Target: NUDIX hydrolase from Lactobacillales.

Target sequence: MKEMNHFGVYGVCVREGRILCIRKTRGPYRGRFDLPGGTPEEGESLVETLRREMLEETGFQVSAIHQNTIRDVFVTIPEIARVHHEFVLFTIDIEEKNAQTVEDFVTSKEKNDSKGIVWVPLEEVSVENASPLVIEAARPTQAFEAKHYEQWVMYDEDFMN

Starting minibinder sequence: SRAMAATPESRGRLERAIARFLDVARDVGEEMDYDEARARLERVWERYRRRNPDASDRAAWRAIDRFIDYFGDFFRNYGR

Here is the predicted structure of the unmutated complex.
Amino acid sequence: MKEMNHFGVYGVCVREGRILCIRKTRGPYRGRFDLPGGTPEEGESLVETLRREMLEETGFQVSAIHQNTIRDVFVTIPEIARVHHEFVLFTIDIEEKNAQTVEDFVTSKEKNDSKGIVWVPLEEVSVENASPLVIEAARPTQAFEAKHYEQWVMYDEDFMN
Amino acid sequence: SRAMAATPESRGRLERAIARFLDVARDVGEEMDYDEARARLERVWERYRRRNPDASDRAAWRAIDRFIDYFGDFFRNYGR
Repeated sequence: MKEMNHFGVYGVCVREGRILCIRKTRGPYRGRFDLPGGTPEEGESLVETLRREMLEETGFQVSAIHQNTIRDVFVTIPEIARVHHEFVLFTIDIEEKNAQTVEDFVTSKEKNDSKGIVWVPLEEVSVENASPLVIEAARPTQAFEAKHYEQWVMYDEDFMN
Repeated sequence: SRAMAATPESRGRLERAIARFLDVARDVGEEMDYDEARARLERVWERYRRRNPDASDRAAWRAIDRFIDYFGDFFRNYGR
């Protein structure tokens, strides 16, 4: 089974009991809510990565950074791969006056299977609808050992059912 | 029936699935031999049957096809 590593930097923004997410269309978290973020480009600091990925994926600019948490997980997708995902979660605020940026980012896919941003109620986050990153962000712990997701299923209604 | 290749018809279906899986794996740079491809598909079939004991053979073969699609999609998009 293929062993793979992935490192990324992600933003955690919670407002009125809802966490800012994107809906994944690729990779092990396909069909789930995930955090906005990604891998540093050459020469990028972690904060530069955070700001770039937030703007690209959500249209929001980061107005404050409060803290970070560093975690890792192992995600085993049977018969495909085992992914070691190392990530930094930054707790952030976003600029409220960028409402037009949100509208511009949602580029009028009127039929709108848009894979844009979603504000997900914290109490609705589960292993069935969210990535390990969103779960950690929604229910932060002081547990430092990597979690193992051994029977990870990429979302597909026929395969799951 | 628990066996993936219990009849001439299901043996033919399995051979086509293996051939397709080998082609997909080659296309994404994850080549394997026939024995490994067969073993992997048999494990996918067994897992599906355990989770769906009342499902038809047709549903199980659709699960095999979707697994092959997922395999290709994963390596095409994530491992690059």

All structures and changes in binding came from computational modelling of the interfaces, and none was measured.

## Variant 1

The starting design, the initial reference, received Y48F, A59V, R66A and Y70L. Binder Tyr48 had grazed target Asp158, Ala59 had no stable contact, and Arg66 had formed a salt bridge with target Asp156. Tyr70 had lain against target Arg30 and Met154, hydrogen bonding to Asp156 and the Tyr155 backbone.

Predicted binding improved, and this variant became the reference. Leu70, in helix 3, rested on target Met154 and Asp156, while the other new residues made no lasting contact. The lost polar bonds were apparently dispensable, although no single replacement could be credited.

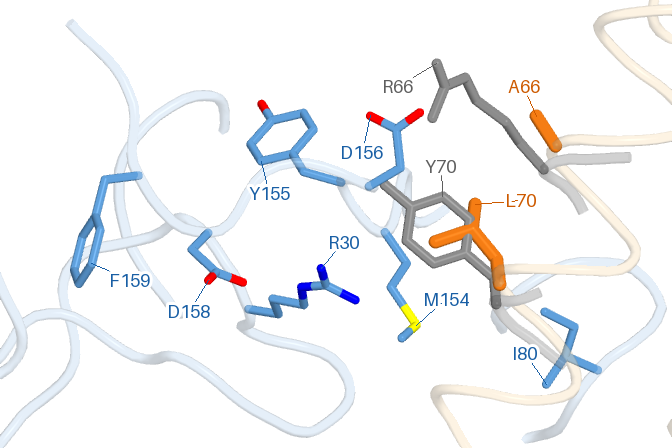
Y70L and R66A near target Arg30, Met154 and Asp156, with old side chains gray, new ones orange and target residues blue. Here and below, any dashes link polar atoms that lie close in one sampled model; only those that persist from model to model count as bonds in the text.

## Variant 2

R40Y, F67Y, F71Y and F74P were combined. Binder Arg40 had only brushed target Met1 and Glu79. All three helix 3 phenylalanines had touched target Ile80, with Phe67 also reaching Glu79 and Phe74 reaching Met4, Pro28, Ile77, Ala81 and Met154.

The modelled interface deteriorated sharply, and the reference was kept. In a different pose, Tyr67 lost contact, Tyr71 made a backbone hydrogen bond with target Arg26, and Pro74 touched only target Met4. Proline may have distorted the helix that presented the hydrophobic face.

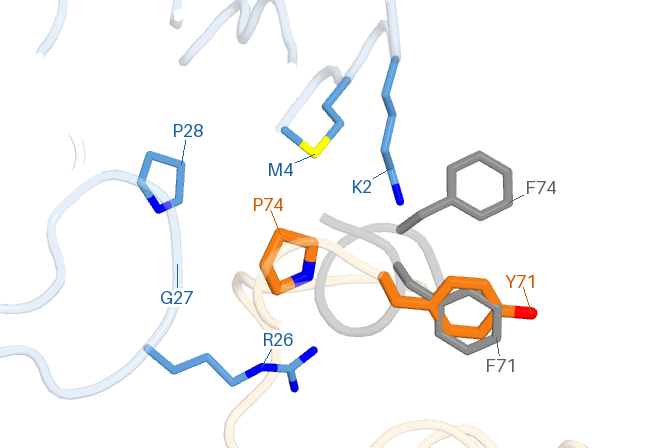
F74P and F71Y near target Met4, Arg26 and Pro28, with the old binder superimposed on the new pose.

## Variant 3

The replacements were R47F, F75I and R80M. Binder Arg47 had hydrogen bonded to target Gln151, Phe75 had contacted target Lys2 and Ile80, and the terminal Arg80 had no regular partner.

Predicted binding was greatly reduced, and none was retained. Met80 settled against target His6, Pro28, Tyr29, Val83 and His85. However, Phe47 only skimmed Gln151, Ile75 lost Ile80, and binder Asp73 lost its salt bridge to target Arg30. These losses probably outweighed the added packing.

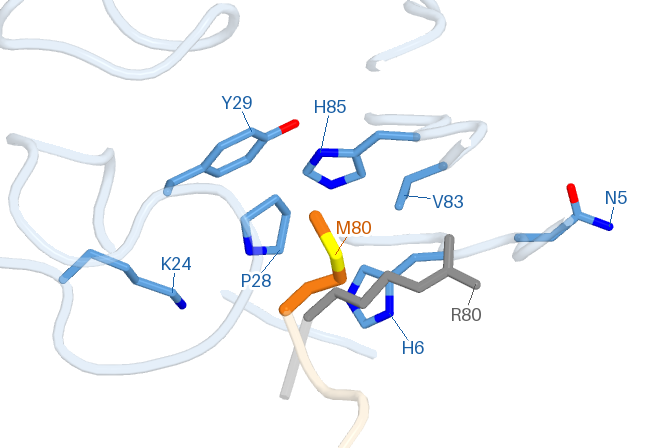
R80M beside target His6, Pro28, Tyr29, Val83 and His85.

## Variant 4

A39G accompanied F71Y and F74V. Binder Ala39 had made no stable contact, Phe71 had touched target Ile80, and Phe74 had covered the hydrophobic patch around target Met4, Ile77, Ile80 and Met154.

The combination was expected to enhance affinity and became the reference. Tyr71 stayed on Ile80, and Val74 held the patch while giving up target Pro28 and Ala81. Binder Arg40 regained a hydrogen bond to the target Glu79 backbone, and Ala66 and Leu70 reached target Asp156 and Arg30, respectively. The smaller valine may have let helix 3 seat better, but its effect was not isolated.

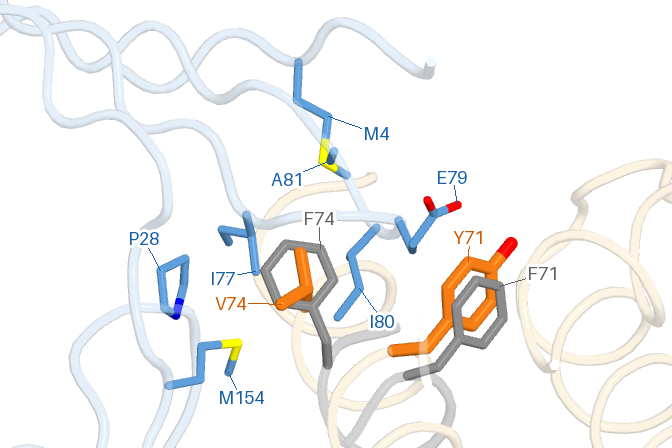
F74V and F71Y with target Met4, Ile77, Ile80 and Met154.

## Variant 5

S10N and D23A in helix 1 and R49Q in helix 2 replaced binder residues without persistent target contacts.

Predicted binding was reduced, so the reference stood. The new residues also stayed off the target. Elsewhere, some packing appeared, including binder Phe48 on target Phe159, and some disappeared, including binder Leu70 on target Arg30. These mixed changes did not clearly explain the result.

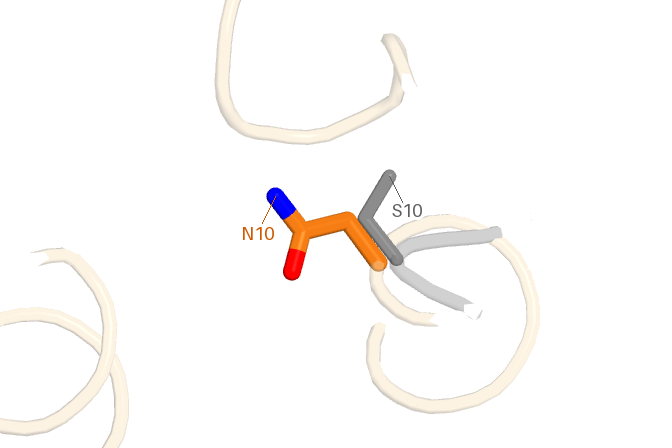
S10N, with the old binder superimposed on the new pose and no target residue close enough to draw.

## Variant 6

M4I and N52H altered binder loops, and E46D altered helix 2. None of the original residues had steadily engaged the target.

Predicted binding was essentially unchanged, and the replacements were not adopted. The new side chains found no partners either, suggesting some tolerance at these sites.

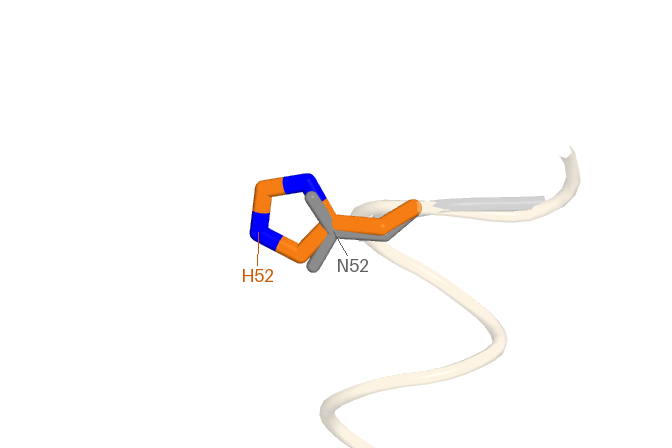
N52H, with no target residue near enough to show.

## Variant 7

This variant carried R43E, F67N, D73P and R80I. Binder Arg43 and Asp73 had formed salt bridges with target Glu79 and Arg30, respectively. Phe67 had rested on target Glu79 and Ile80, while Arg80 had been unengaged.

The modelled interface deteriorated severely, and the variant was dropped. No reliable pose emerged from which to read contacts. Charge repulsion at Glu79, loss of a hydrophobic ring and a proline within helix 3 were all plausible causes.

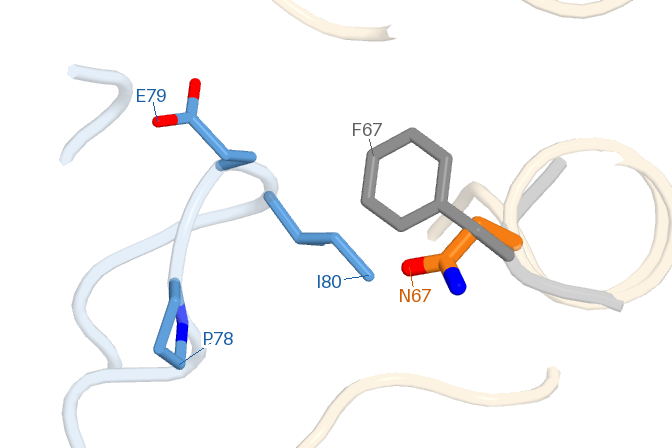
F67N near target Pro78, Glu79 and Ile80, with the variant superimposed on the reference pose.

## Variant 8

R43M, R62Q and Y78W were introduced together. Binder Arg43 had paired with target Glu79, Arg62 had touched target Phe159, and Tyr78 had sat among target Met4, His6, Pro28 and Val83.

The set was expected to reduce affinity greatly and was discarded. Met43 touched Glu79 without a salt bridge, Gln62 left Phe159, and Trp78 traded target Met4 for Tyr29 and His85. The lost charge pair or a poorer fit of the larger ring may have been responsible.

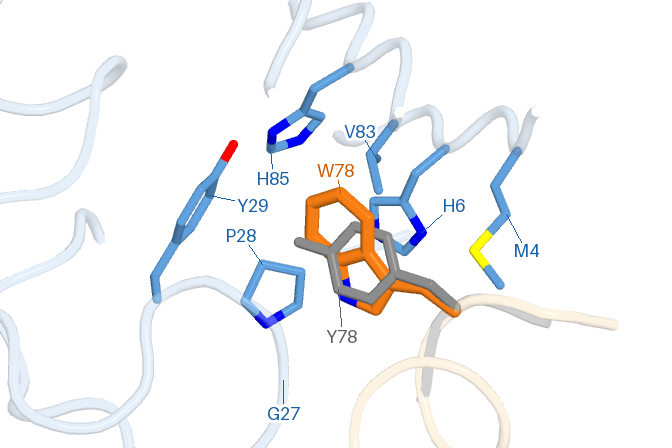
Y78W among target Met4, His6, Pro28, Tyr29, Val83 and His85.

## Variant 9

R49M was combined with L70Y, Y71F and N77R. Binder Arg49 had no stable partner. Leu70 had contacted target Arg30, Met154 and Asp156, while Tyr71 and Asn77 had touched target Ile80 and Arg26, respectively.

Predicted binding fell steeply, leaving the reference in place. Phe71 kept Ile80. Tyr70 hydrogen bonded to the target Pro28 backbone and spread onto Ile77 and Ile80, while binder Val74 lost target Met154. The tyrosine may have crowded Val74, and Arg77, lying against target Arg26 and Gly27, may have added charge repulsion.

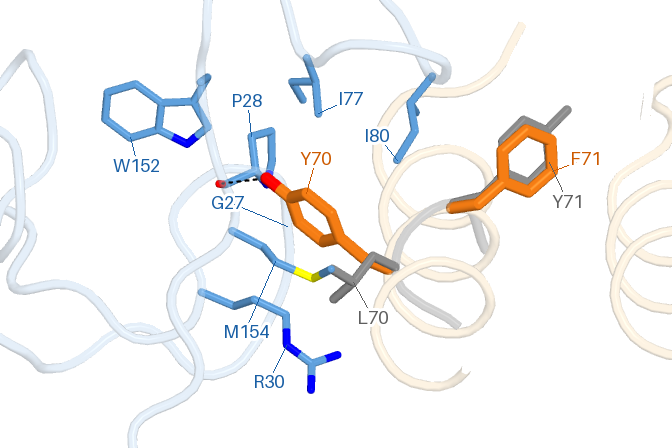
L70Y and Y71F near target Pro28, Arg30, Ile77, Ile80 and Met154.

## Variant 10

R43Y, Y71M, F75I and Y78V all affected interface residues. Binder Arg43 had paired with target Glu79, and Tyr71 had touched target Ile80. Phe75 had covered target Lys2 and Met4, and Tyr78 target Met4, His6, Pro28 and Val83.

A large reduction in predicted binding ruled out this set. Each new residue kept the same packing partners, but target Glu79 and Lys2 lost their salt bridges to binder positions 43 and 30. The smaller side chains at 75 and 78 may also have filled their sites less completely.

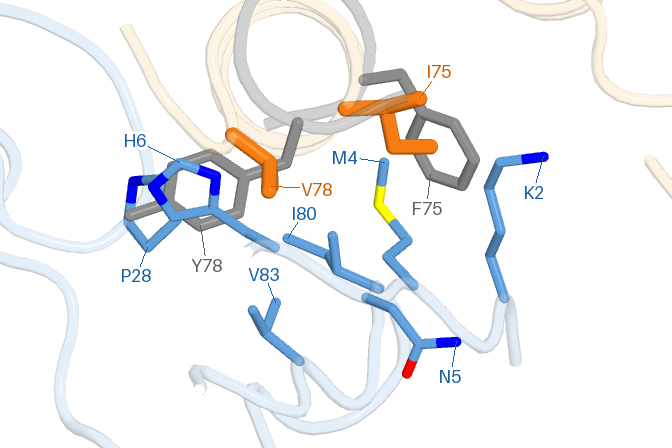
Y78V and F75I with target Lys2, Met4, His6, Pro28 and Val83.

## Variant 11

The replacements were R58E, L70E, Y71F and N77E, all in helix 3. Binder Arg58 had been unengaged, and Leu70 had touched target Arg30, Met154 and Asp156. Tyr71 had met target Ile80, and Asn77 target Arg26.

The modelled interface was about as favorable as before, and the reference was retained. Glu77 formed a salt bridge with Arg26, Phe71 stayed on Ile80, and Glu70 kept only Met154. The new charge pair may have offset the lost packing.

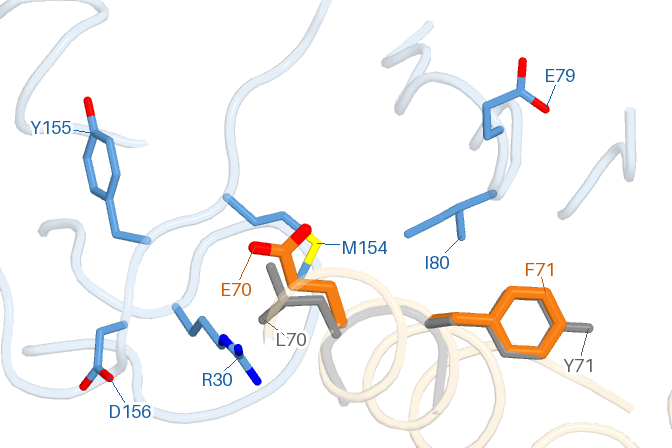
L70E and Y71F near target Arg30, Ile80, Met154 and Asp156.

## Variant 12

L70M was tested with Y71F and N77E. These again replaced the binder residues lying on target Arg30, Met154 and Asp156 (Leu70), Ile80 (Tyr71) and Arg26 (Asn77).

Predicted binding hardly changed, and nothing was carried forward. Met70 touched Met154, Phe71 touched Ile80, and Glu77 formed salt bridges with target Lys24 and Arg26. Any benefit may have been cancelled by reduced packing at position 70 or by binder Asp69 approaching the similarly charged target Asp156.

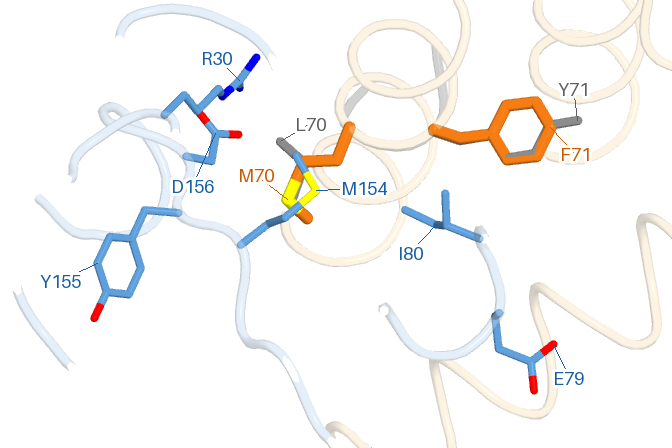
L70M and Y71F beside target Arg30, Ile80, Met154 and Asp156.

## Variant 13

E30F, F67A, Y71Q and V74I were made together. Glu30, in a binder loop, had formed a salt bridge with target Lys2. Binder Phe67, Tyr71 and Val74 had all converged on target Ile80.

These replacements were expected to reduce affinity severely and were not kept. The binder could not be placed with confidence, so the cause remained uncertain. Stripping two aromatic rings from around Ile80 and removing the charge pair probably contributed.

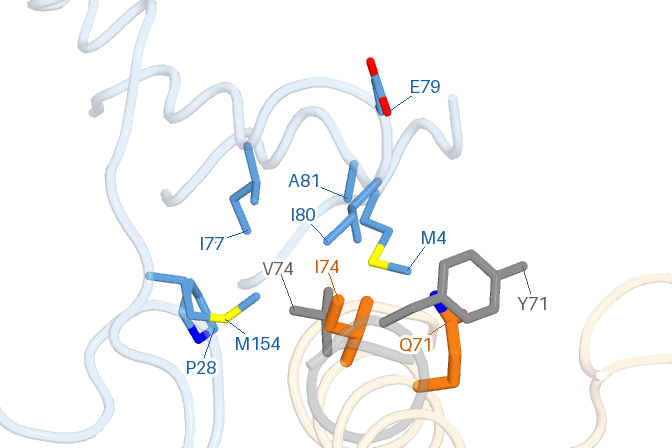
V74I and Y71Q with target Met4, Ile77, Ile80 and Met154.

## Variant 14

R43H and R62K accompanied V74Y. Binder Arg43 had paired with target Glu79, Arg62 had touched target Phe159, and Val74 had occupied the patch around target Ile77 and Ile80.

The modelled interface deteriorated greatly, and the reference stood. His43 hydrogen bonded to Glu79 in place of the salt bridge, and Lys62 lost Phe159. Tyr74 additionally reached target Pro28 and Ala81, as Phe74 once had. A weaker hold on Glu79 and a bulky, hydroxyl-bearing ring on a nonpolar patch were both possible causes.

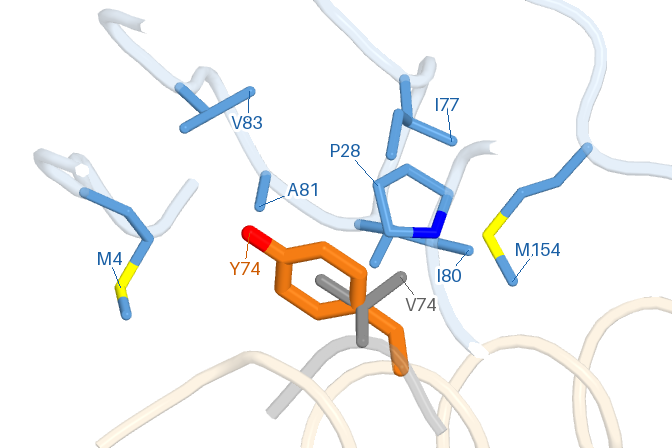
V74Y among target Met4, Pro28, Ile77, Ile80, Ala81 and Met154.

## Variant 15

D73E, F75Y and Y78R changed the end of helix 3. Binder Asp73 had engaged target Arg26, the Gly27 backbone and Arg30. Phe75 had touched target Lys2 and Met4, and Tyr78 target Met4, His6, Pro28 and Val83.

Predicted binding was reduced, and the variant was set aside. The pose shifted, with Glu73 only grazing Gly27 and Tyr75 hydrogen bonding to the target Ile80 backbone. Arg78 lay beside target Lys2, which lost its salt bridge to binder Glu30. Repulsion from Lys2 and the lost Asp73 interactions likely contributed.

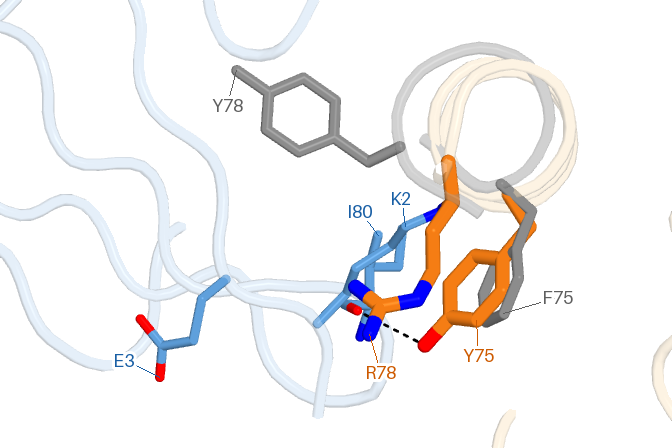
Y78R and F75Y near target Lys2, Glu3 and Ile80, with the old binder superimposed on the new pose.

## Variant 16

This variant combined M4F, A66L and L70E. The binder's Met4 had no stable contact, Ala66 had touched target Asp156, and Leu70 had touched target Arg30, Met154 and Asp156.

The modelled interface deteriorated, and the reference was kept. Phe4 remained unengaged, Leu66 met target Phe159 instead of Asp156, and Glu70 retained only Met154. Glu70 had been tolerated in variant 11, so either Glu77 may have compensated there or the other replacements were costly here.

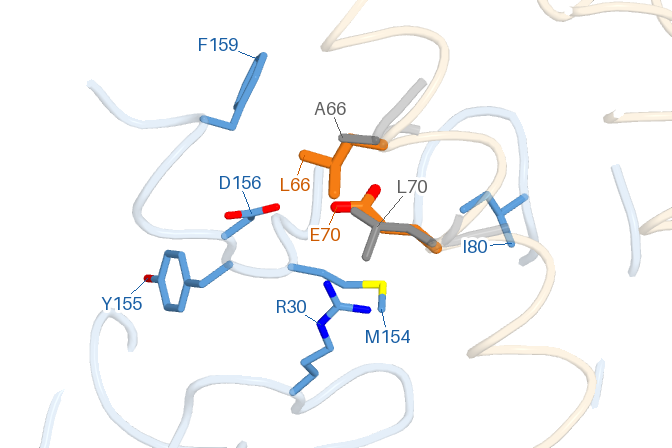
L70E and A66L near target Arg30, Met154, Asp156 and Phe159.

## Final design and target preferences

Variant 4 was the best design overall, with predicted binding greatly improved over the start. It carried A39G, Y48F, A59V, R66A, Y70L, F71Y and F74V.

Final sequence: SRAMAATPESRGRLERAIARFLDVARDVGEEMDYDEARGRLERVWERFRRRNPDASDRVAWRAIDAFIDLYGDVFRNYGR

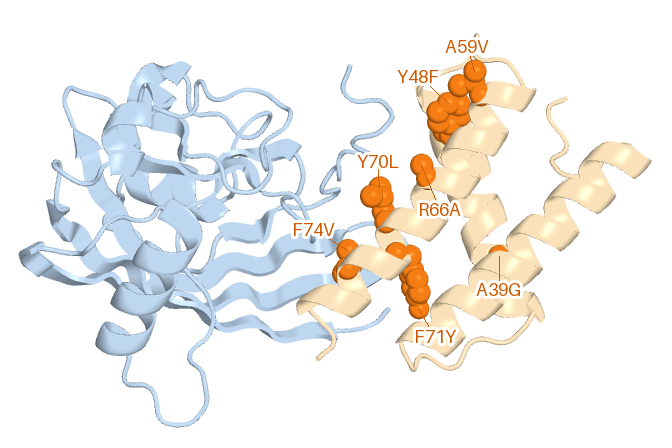
The final complex, with the target pale blue, the binder pale orange and side chains that differ from the start as orange spheres.

Because replacements always came in groups, preferences at single positions were inferred. The predictions favored a hydrophobic face on binder helix 3 covering target Met4, Ile77, Ile80 and Met154. It comprised phenylalanine at 67 and 75, leucine or possibly methionine at 70, tyrosine or phenylalanine at 71, and a compact valine at 74. Binder Tyr78 extended this face to target His6, Pro28 and Val83.

Around it, the predictions favored complementary charges: binder Arg43 with target Glu79, binder Asp73 with target Arg30, and binder Glu30 with target Lys2. Every variant that replaced Arg43 or Phe67 had greatly reduced predicted binding. Glutamate at 77 was tolerated without a net gain.

The predictions argued against proline in helix 3, tyrosine at 70 or 74, loss of the aromatic rings around target Ile80, and arginine facing target Lys2 or Arg26. They favored preserving the hydrophobic face and its flanking salt bridges over adding contacts at their expense.